# Reshaping a nanobody against a HicB-like antitoxin

The starting design was a nanobody that sat across several strands of its target, with a target loop resting against its framework. That target was a HicB-like antitoxin domain protein from Microbulbifer. Every verdict on binding here came from a prediction about the interface, and the structures too were computed rather than measured.

Target sequence: MRYPVVVHNIEYAGFGAIAPDLPHCHCHAETLDETLQKMAETIFQRLEDFHAAGESPPPGGDIDALRKNPAYAGGIWAMIDVDHEQPAPNSNS

Starting nanobody: QLQLVESGGGLVQAGGSMRLSCAASRNVIIVVGGWHRQAPGKQRELVAKIRGSITKYADSVKGRFTISRDNTKNTVYLQMNSLKVEDTAVYYCAAVIDDEPRLYWGQGTQVTVSS

Predicted starting complex, target first:
């Protein structure tokens, strides 16, 4: 599943990231690389939370539309692909 | 709305010690705590920061200053020992909380080191 992520450089405090389409989906780290890795893990955990509640997660939104929202001004945008397979009995090949 | 409130500043003799405190106005998880300072006519500079158990200090304060965090009080501290006249500045608390990708700033507290 693919989600837009916005990353902000927080002067002296490293980086913060948000996946706008998922609730409470944010992280912080010292470097950009660590932040993106943590963001992928956080997205995975949020998808697990929807699965545990028996709910479908929201799909990733349109990154071009999200970039125009002033709440995310100054951020760097990336698409993060998270391999979140819902348990499927026939996924064995 | 989060507010950071600094306390503990004032006048101190060179060689003395002082402890600054920075308390968040509500219960939050501080993921990064920091102290910055600005001397007259100079740019604001990082003095110390803490993320978890990892600390970083400006070279000019290493061995003299210690940053710490009390998670139960939502408070960041700066212990300043062996103070020098060049440590005279306004000291600003800074913090990042877990649910926002932004840096919060305190109003600043004056530290004046007299010879």
């Amino acid at each position: 599943m693919r989600y837009p992520v916005v990353v902000h450089n927080i002067e002296y405090a490293g980086f913060g990231a948000i996946a706008p389409d998922l609730p409470h989906c944010h992280c912080h780290a010292e470097t950009l690389d660590e932040t993106l890795q943590k963001m992928a893990e956080t997205i995975f955990q949020r998808l697990e939370d929807f699965h545990a509640a028996g709910e479908s997660p929201p799909p990733g939104g349109d990154i071009d539309a999200l970039r125009k929202n002033p709440a995310y001004a100054g951020g760097i945008w990336a698409m993060i692909d998270v391999d979140h397979e819902q348990p499927a009995p026939n996924s064995n090949s | 709305q989060l507010q950071l409130v600094e306390s503990g500043g004032g006048l101190v003799q060179a060689g003395g010690s002082m402890r600054l405190s920075c308390a968040a106005s509500r219960n939050v998880i501080i993921v990064v705590g920091g102290w910055h300072r600005q001397a007259p006519g100079k740019q604001r500079e990082l003095v110390a920061k803490i993320r978890g158990s990892i600390t970083k200090y400006a070279d000019s304060v290493k061995g003299r200053f210690t940053i710490s965090r009390d998670n139960t009080k939502n408070t960041v501290y700066l212990q300043m020992n062996s103070l020098k006249v060049e440590d005279t500045a306004v000291y600003y608390c800074a913090a990042v909380i877990d649910d926002e990708p932004r840096l919060y700033w305190g109003q600043g507290t004056q530290v004046t080191v007299s010879s």

Numbering runs sequentially along each chain, without an antibody scheme. In the binder's CDR1, V31 lay against target H28 and V32 against target A13, while framework residues H36 and L46 met target Y12. In CDR2, K49 and R51 both formed salt bridges with target E30. CDR3 stretched over target I10, G16 and I18 and made backbone hydrogen bonds to target H26 and H28.

## Trial 1: K49V/R51K/D98N/D99R

These swaps changed K49 and R51, the partners of target E30, along with D98, bonded to target H26 and H28, and D99, which leaned on H26. The variant was predicted to bind far worse than the start. It could not be placed reliably. Valine cannot form a salt bridge, a plausible cost, though no swap was isolated.

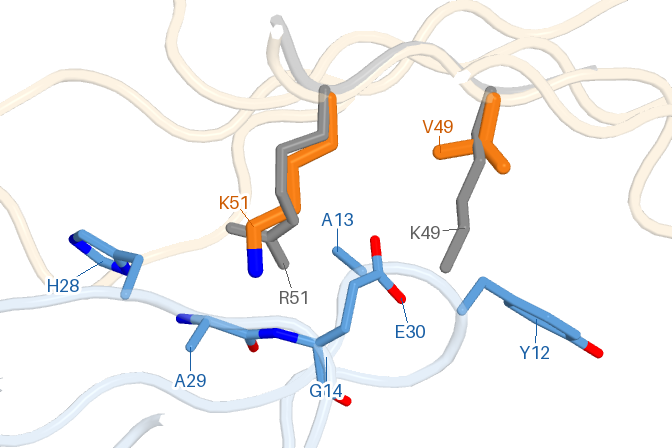
R51K and K49V laid onto the earlier pose, with old side chains gray, new ones orange, and target residues including Y12, A13 and E30 blue. Each close-up shows one of several predicted models, with close polar atoms joined by dashes; the text counts only contacts that most of the models share.

## Trial 2: D99L/E100R/R102G/L103I

In CDR3, D99 rested on target H26 and L103 on target I10, while E100 and R102 only grazed target H28 and I10, respectively. The calculation strongly disfavored replacing them together. No dependable pose emerged, so contacts could not explain why.

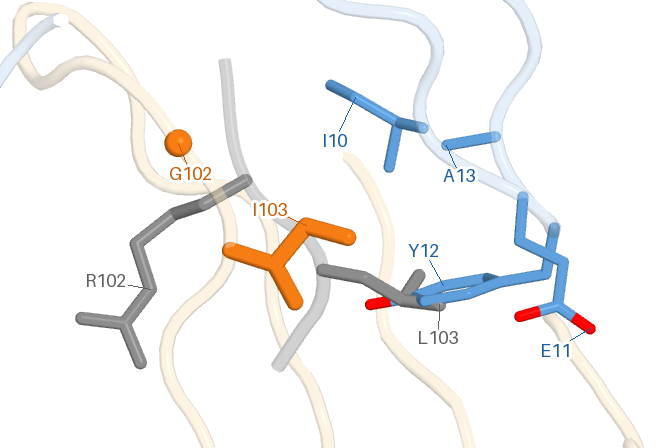
L103I and R102G beside target I10, E11 and Y12.

## Trial 3: K49R/R51K/P101L/R102K

Lysine and arginine traded places opposite target E30, and R102, at the edge of target I10, became lysine. P101, on target G16 and I18, became leucine. The result was predicted to bind about as well as the start, which remained the best design so far.

Both salt bridges survived, and L101 additionally reached target H8 and A17. D98 settled against target H26 but lost its backbone bond to H28, and L103 lost its packing against target I10. Gains and losses may have cancelled.

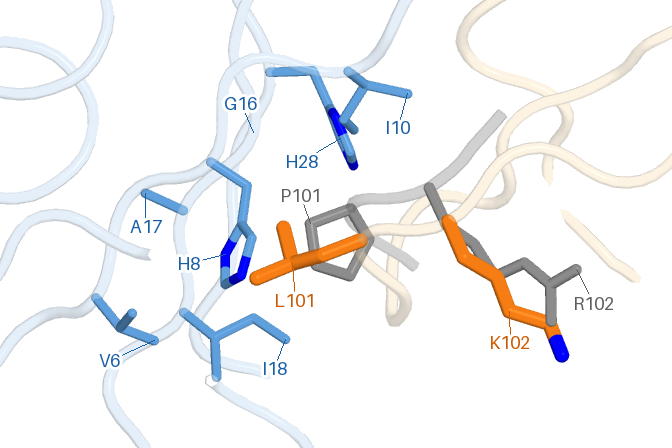
P101L and R102K near target H8, I10, A17 and I18.

## Trial 4: R51H/P101D/R102L

Besides pairing with target E30, R51 hydrogen-bonded to the backbone of target A13 and A29. It changed along with P101, over target G16 and I18, and the peripheral R102. These swaps were expected to hurt badly, and the pose was uncertain. Histidine is shorter than arginine and mostly neutral, while aspartate probably suited the nonpolar patch poorly.

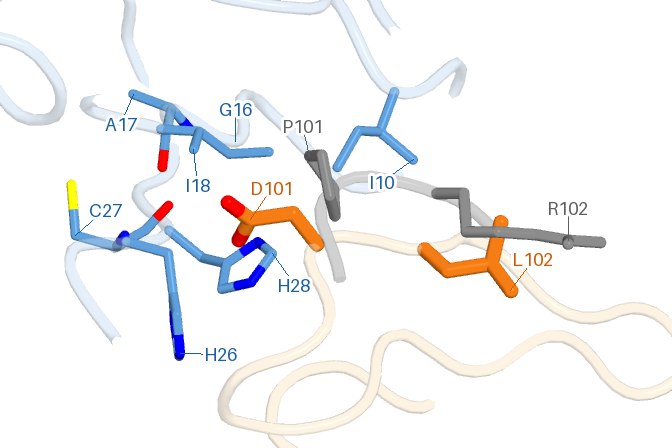
P101D and R102L overlaid on the earlier pose, by target I10, G16 and I18.

## Trial 5: R51Y/D98N/D99E/R102G

Here tyrosine replaced R51 opposite target E30, D98 and D99 changed beside target H26, and R102 lost its side chain near target I10. The calculation disfavored the set. Without a trustworthy pose, the loss of arginine's positive charge was only one possible cause.

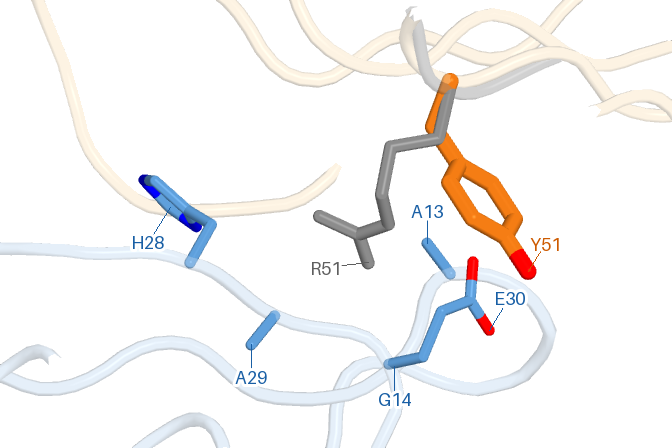
R51Y superimposed on the earlier pose, near target A13, A29 and E30.

## Trial 6: V96D

Binder V96, in contact with target I10, became aspartate. This lone swap was expected to hurt. The new arrangement was unresolved, but a carboxylate beside isoleucine would probably shed water without gaining a polar partner.

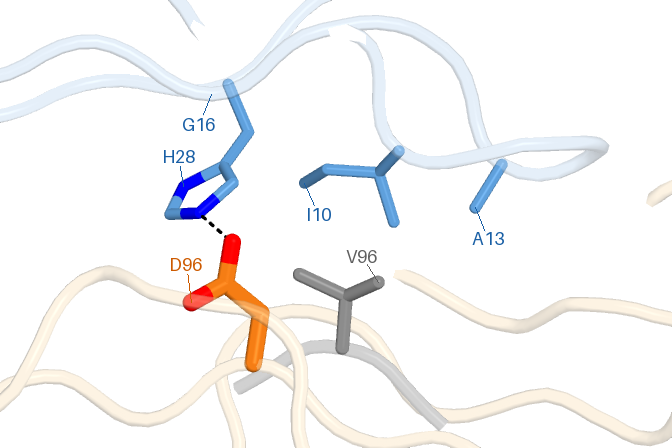
V96D among target I10, A13, G16 and H28.

## Trial 7: R51K/D98G/R102Q

This trial altered R51 at target E30, D98 at target H26 and H28, and R102 near target I10. Predicted binding was far worse, so the start still stood. No convincing placement was found. Since R51K had been tolerated in the company of trial 3's swaps, suspicion leaned toward D98G, which may have loosened the loop.

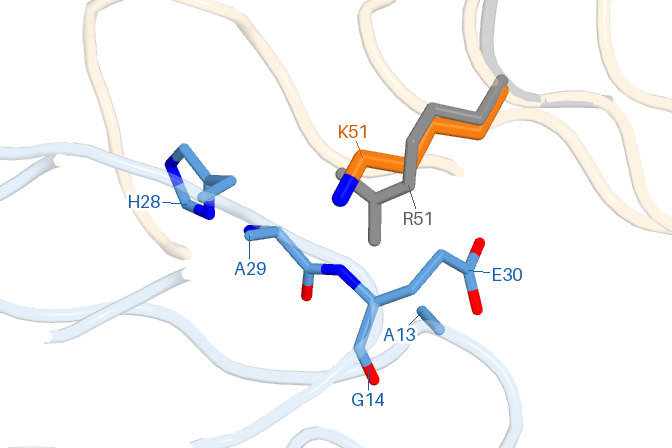
R51K set on the earlier pose, facing target A13, A29 and E30.

## Trial 8: D99G

Binder D99, which lay against target H26, became glycine. The calculation favored the swap, making this the best design so far.

G99 only brushed target I18, H26 and H28. D98 lost its backbone bonds to both histidines, though it still had a hydrogen bond to H26, and L46 lost its packing against target Y12. The contacts thus did not explain the gain. Glycine may have permitted an easier turn, or removed an awkward charge.

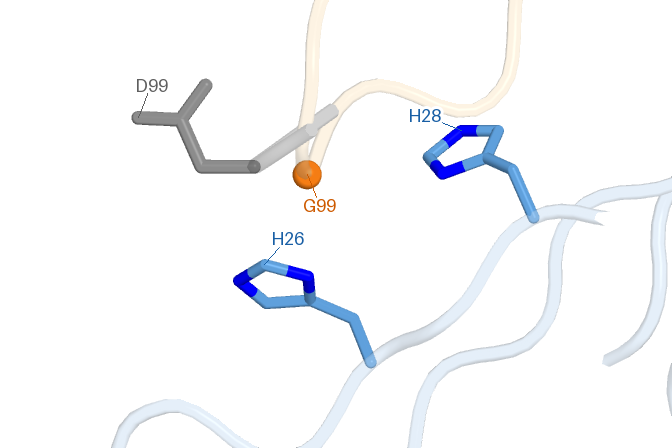
D99G next to target H26 and H28.

## Trial 9: K49E

With D99G carried forward, glutamate replaced K49, which bonded to the backbone of target Y12 and paired with target E30. The variant was predicted to bind far worse and had no reliable pose. The likely reason was that glutamate would repel E30 and could not donate lysine's hydrogen bond.

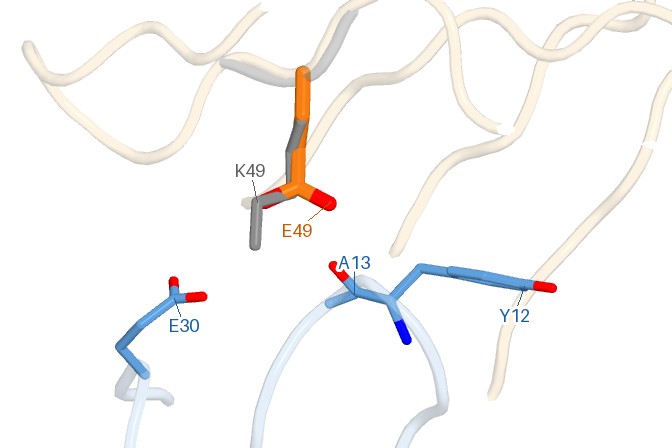
K49E laid over the earlier pose, with target Y12, A13 and E30.

## Trial 10: V96L/I97T/G99T

Binder V96 now sat against target I10 and H28, with I97 and G99 both skimming H28. Changing all three was strongly disfavored by the calculation. The geometry was left in doubt, but leucine may have crowded the site, or threonine restricted a turn that glycine allowed.

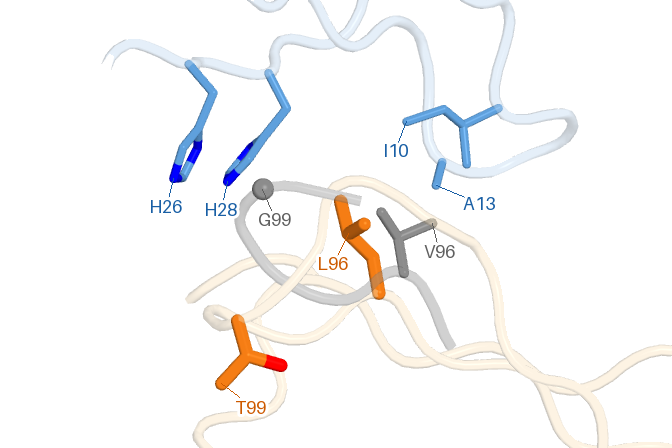
V96L and G99T near target I10, H26 and H28.

## Trial 11: D98Y

Binder D98, hydrogen-bonded to target H26, became tyrosine. The swap was expected to hurt greatly. Although no credible pose showed why, a bulky ring probably could not substitute for a short polar group beside the histidine.

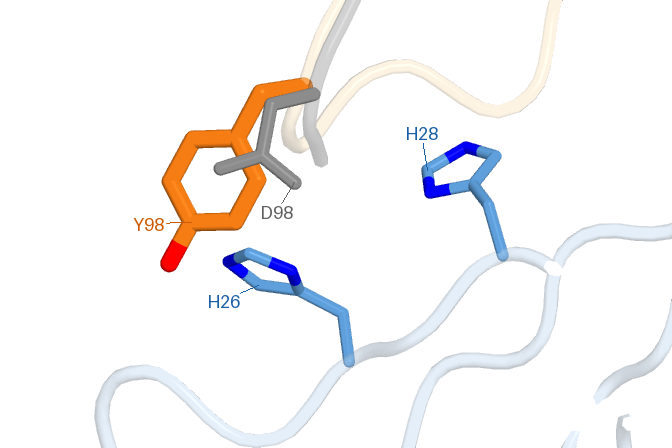
D98Y placed on the earlier pose, beside target H26 and H28.

## Trial 12: R51E/D98E/P101I/L103A

These swaps spanned the site, involving R51 at target E30, D98 at target H26, P101 on target H8 and I18, and L103 on target I10. The calculation heavily disfavored them and settled on no clear placement. Repulsion between E51 and target E30 was a reasonable suspect, by analogy with K49E.

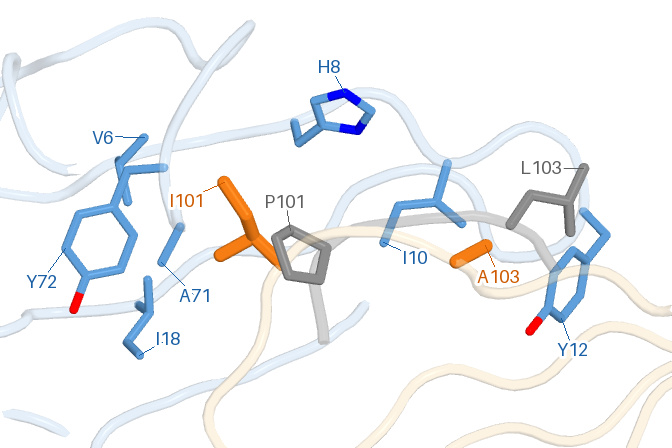
P101I and L103A around target H8, I10, Y12 and I18.

## Trial 13: I97L/E100D/P101L/R102N

Of these binder residues, only P101 made substantial contact, with target H8 and I18. I97 and E100 grazed target H28, and R102 grazed target I10. The variant was predicted to bind better, and its swaps joined D99G in the best design so far.

L101 covered target H8, G16, A17 and I18, and D100 formed a backbone hydrogen bond to target H28. L97 stayed marginal, and N102 had no lasting contact. Elsewhere, binder L46, K49 and A94 closed against target Y12. Leucine's broader coverage plausibly contributed, but it had also been present in the neutral trial 3, so the credit belonged to the combination.

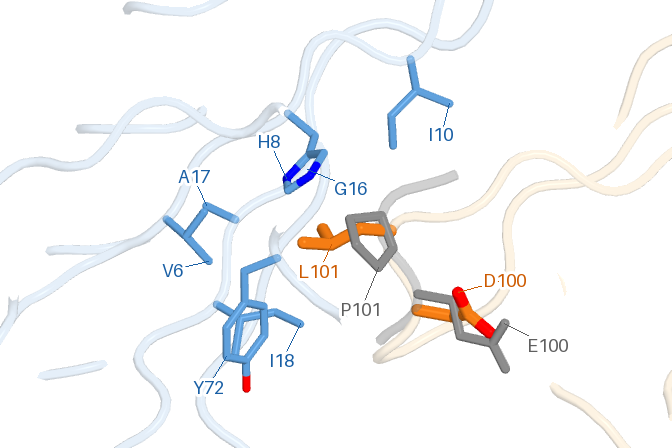
P101L and E100D with target H8, G16, A17 and I18.

## Trial 14: G33I/D98S/G99R/L101I

Binder G33 lightly touched target Y12, D98 and G99 lay by target H26, and L101 covered the patch around target I18. Together, their replacements were expected to hurt severely.

I101 no longer reached target A17, and R51 lost its bond to the backbone of target A29. S98 and L97 gained backbone bonds to target H26 and H28, respectively, while I33 and R99 made little contact. Poorer packing and the loss of flexible glycines may have outweighed those new bonds.

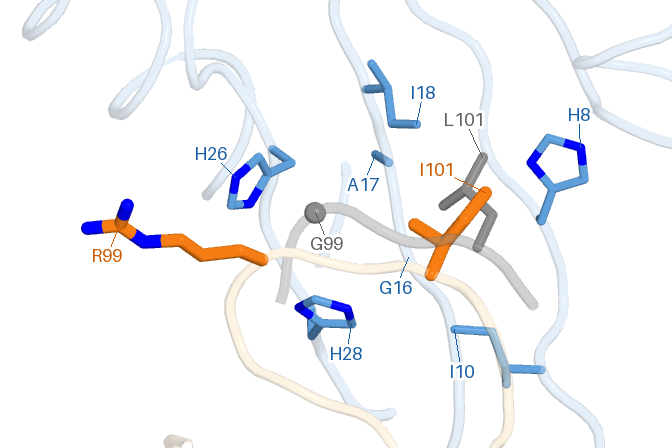
L101I and G99R by target H8, A17, I18 and H26.

## Trial 15: V31L/A94F/G99S

Each swap added bulk: at V31 against target H28, at A94, which nestled against target Y12 and made a backbone bond to it, and at G99 near target H26. The design was predicted to bind far worse. Its position was uncertain, though phenylalanine may have been too large to fit beside Y12.

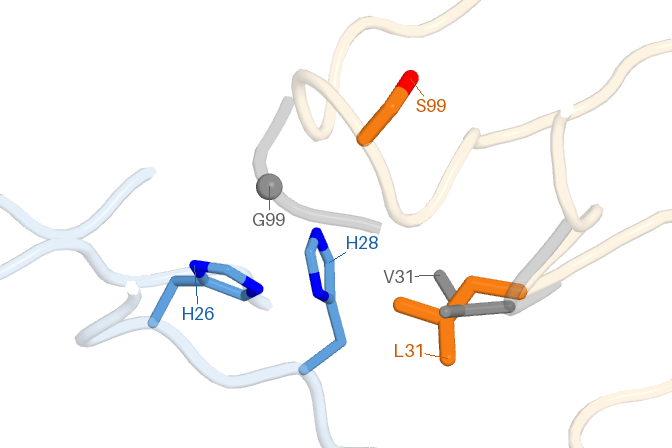
G99S and V31L mapped onto the earlier pose, near target H26 and H28.

## Trial 16: A95V/L97I/G99Q

These binder residues made only glancing contacts: A95 with target Y12, L97 with target H28, and G99 with target I18, H26 and H28. The swaps were disfavored by the calculation. The new contacts were similarly faint and explained little, although once again a variant that gave up G99 had fallen behind.

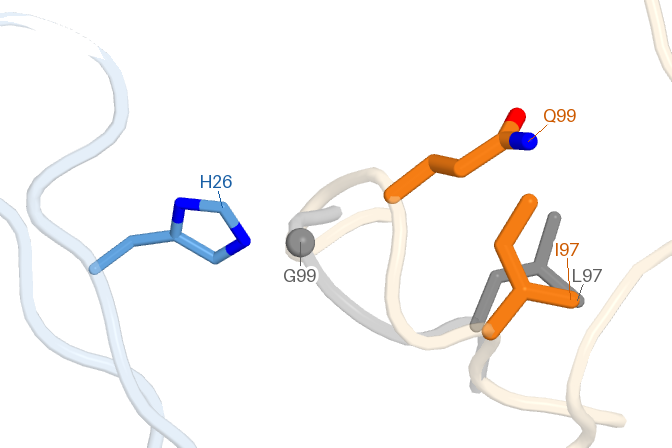
G99Q and L97I near target H26, with the old binder laid onto the new pose.

## Trial 17: L97I/N102R/L103A

Binder L97, skimming target H28, and N102, with no stable partner, returned to their starting identities. L103, then lying across target I10, E11 and Y12, shrank to alanine. These swaps were expected to help, and they were kept.

I97, R102 and A103 all touched the target only lightly, and V96 lost its packing against target H28. However, V32 and A95 gained backbone hydrogen bonds to target Y12, and V32 also pressed against it. The smaller alanine may have let that target loop settle closer, though the swap was never tested alone.

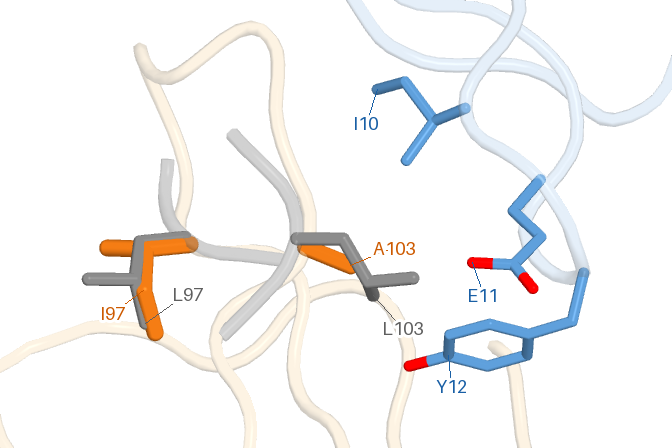
L103A and L97I with target I10, E11 and Y12.

## The resulting design: D99G/E100D/P101L/L103A

The design from trial 17 was the best overall. It was predicted to bind far better than the start, with moderate confidence in the modelled interface.

Final nanobody: QLQLVESGGGLVQAGGSMRLSCAASRNVIIVVGGWHRQAPGKQRELVAKIRGSITKYADSVKGRFTISRDNTKNTVYLQMNSLKVEDTAVYYCAAVIDGDLRAYWGQGTQVTVSS

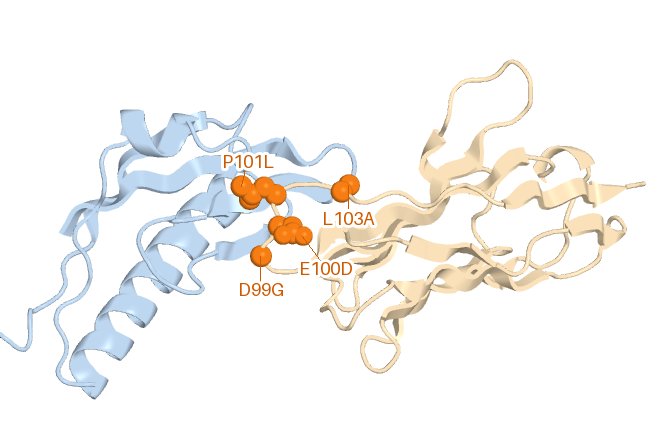
The whole final complex, with the target pale blue, the binder pale orange, and side chains that differ from the start as orange spheres.

## What this target wants from a binder

The predictions favored long, positive side chains at binder positions 49 and 51, pairing with target E30 and bonding to nearby backbone. They favored enclosing target Y12 with binder V32, H36, L46, K49 and A94, supported by backbone bonds from V32, A94 and A95, with a small residue at 103 nearby.

Along the strands, the preferred design placed V31 on target H28, V96 on target I10 and A13, and L101 across target H8, G16, A17 and I18. Beside target H26, it used aspartate at 98 and glycine at 99, both hydrogen-bonded to that histidine.

The clearest things to avoid, each disfavored as a single swap, were an acid at binder position 49 or 96 and tyrosine at 98. Combined swaps argued less directly against removing the positive charge at 51, enlarging A94, or replacing G99.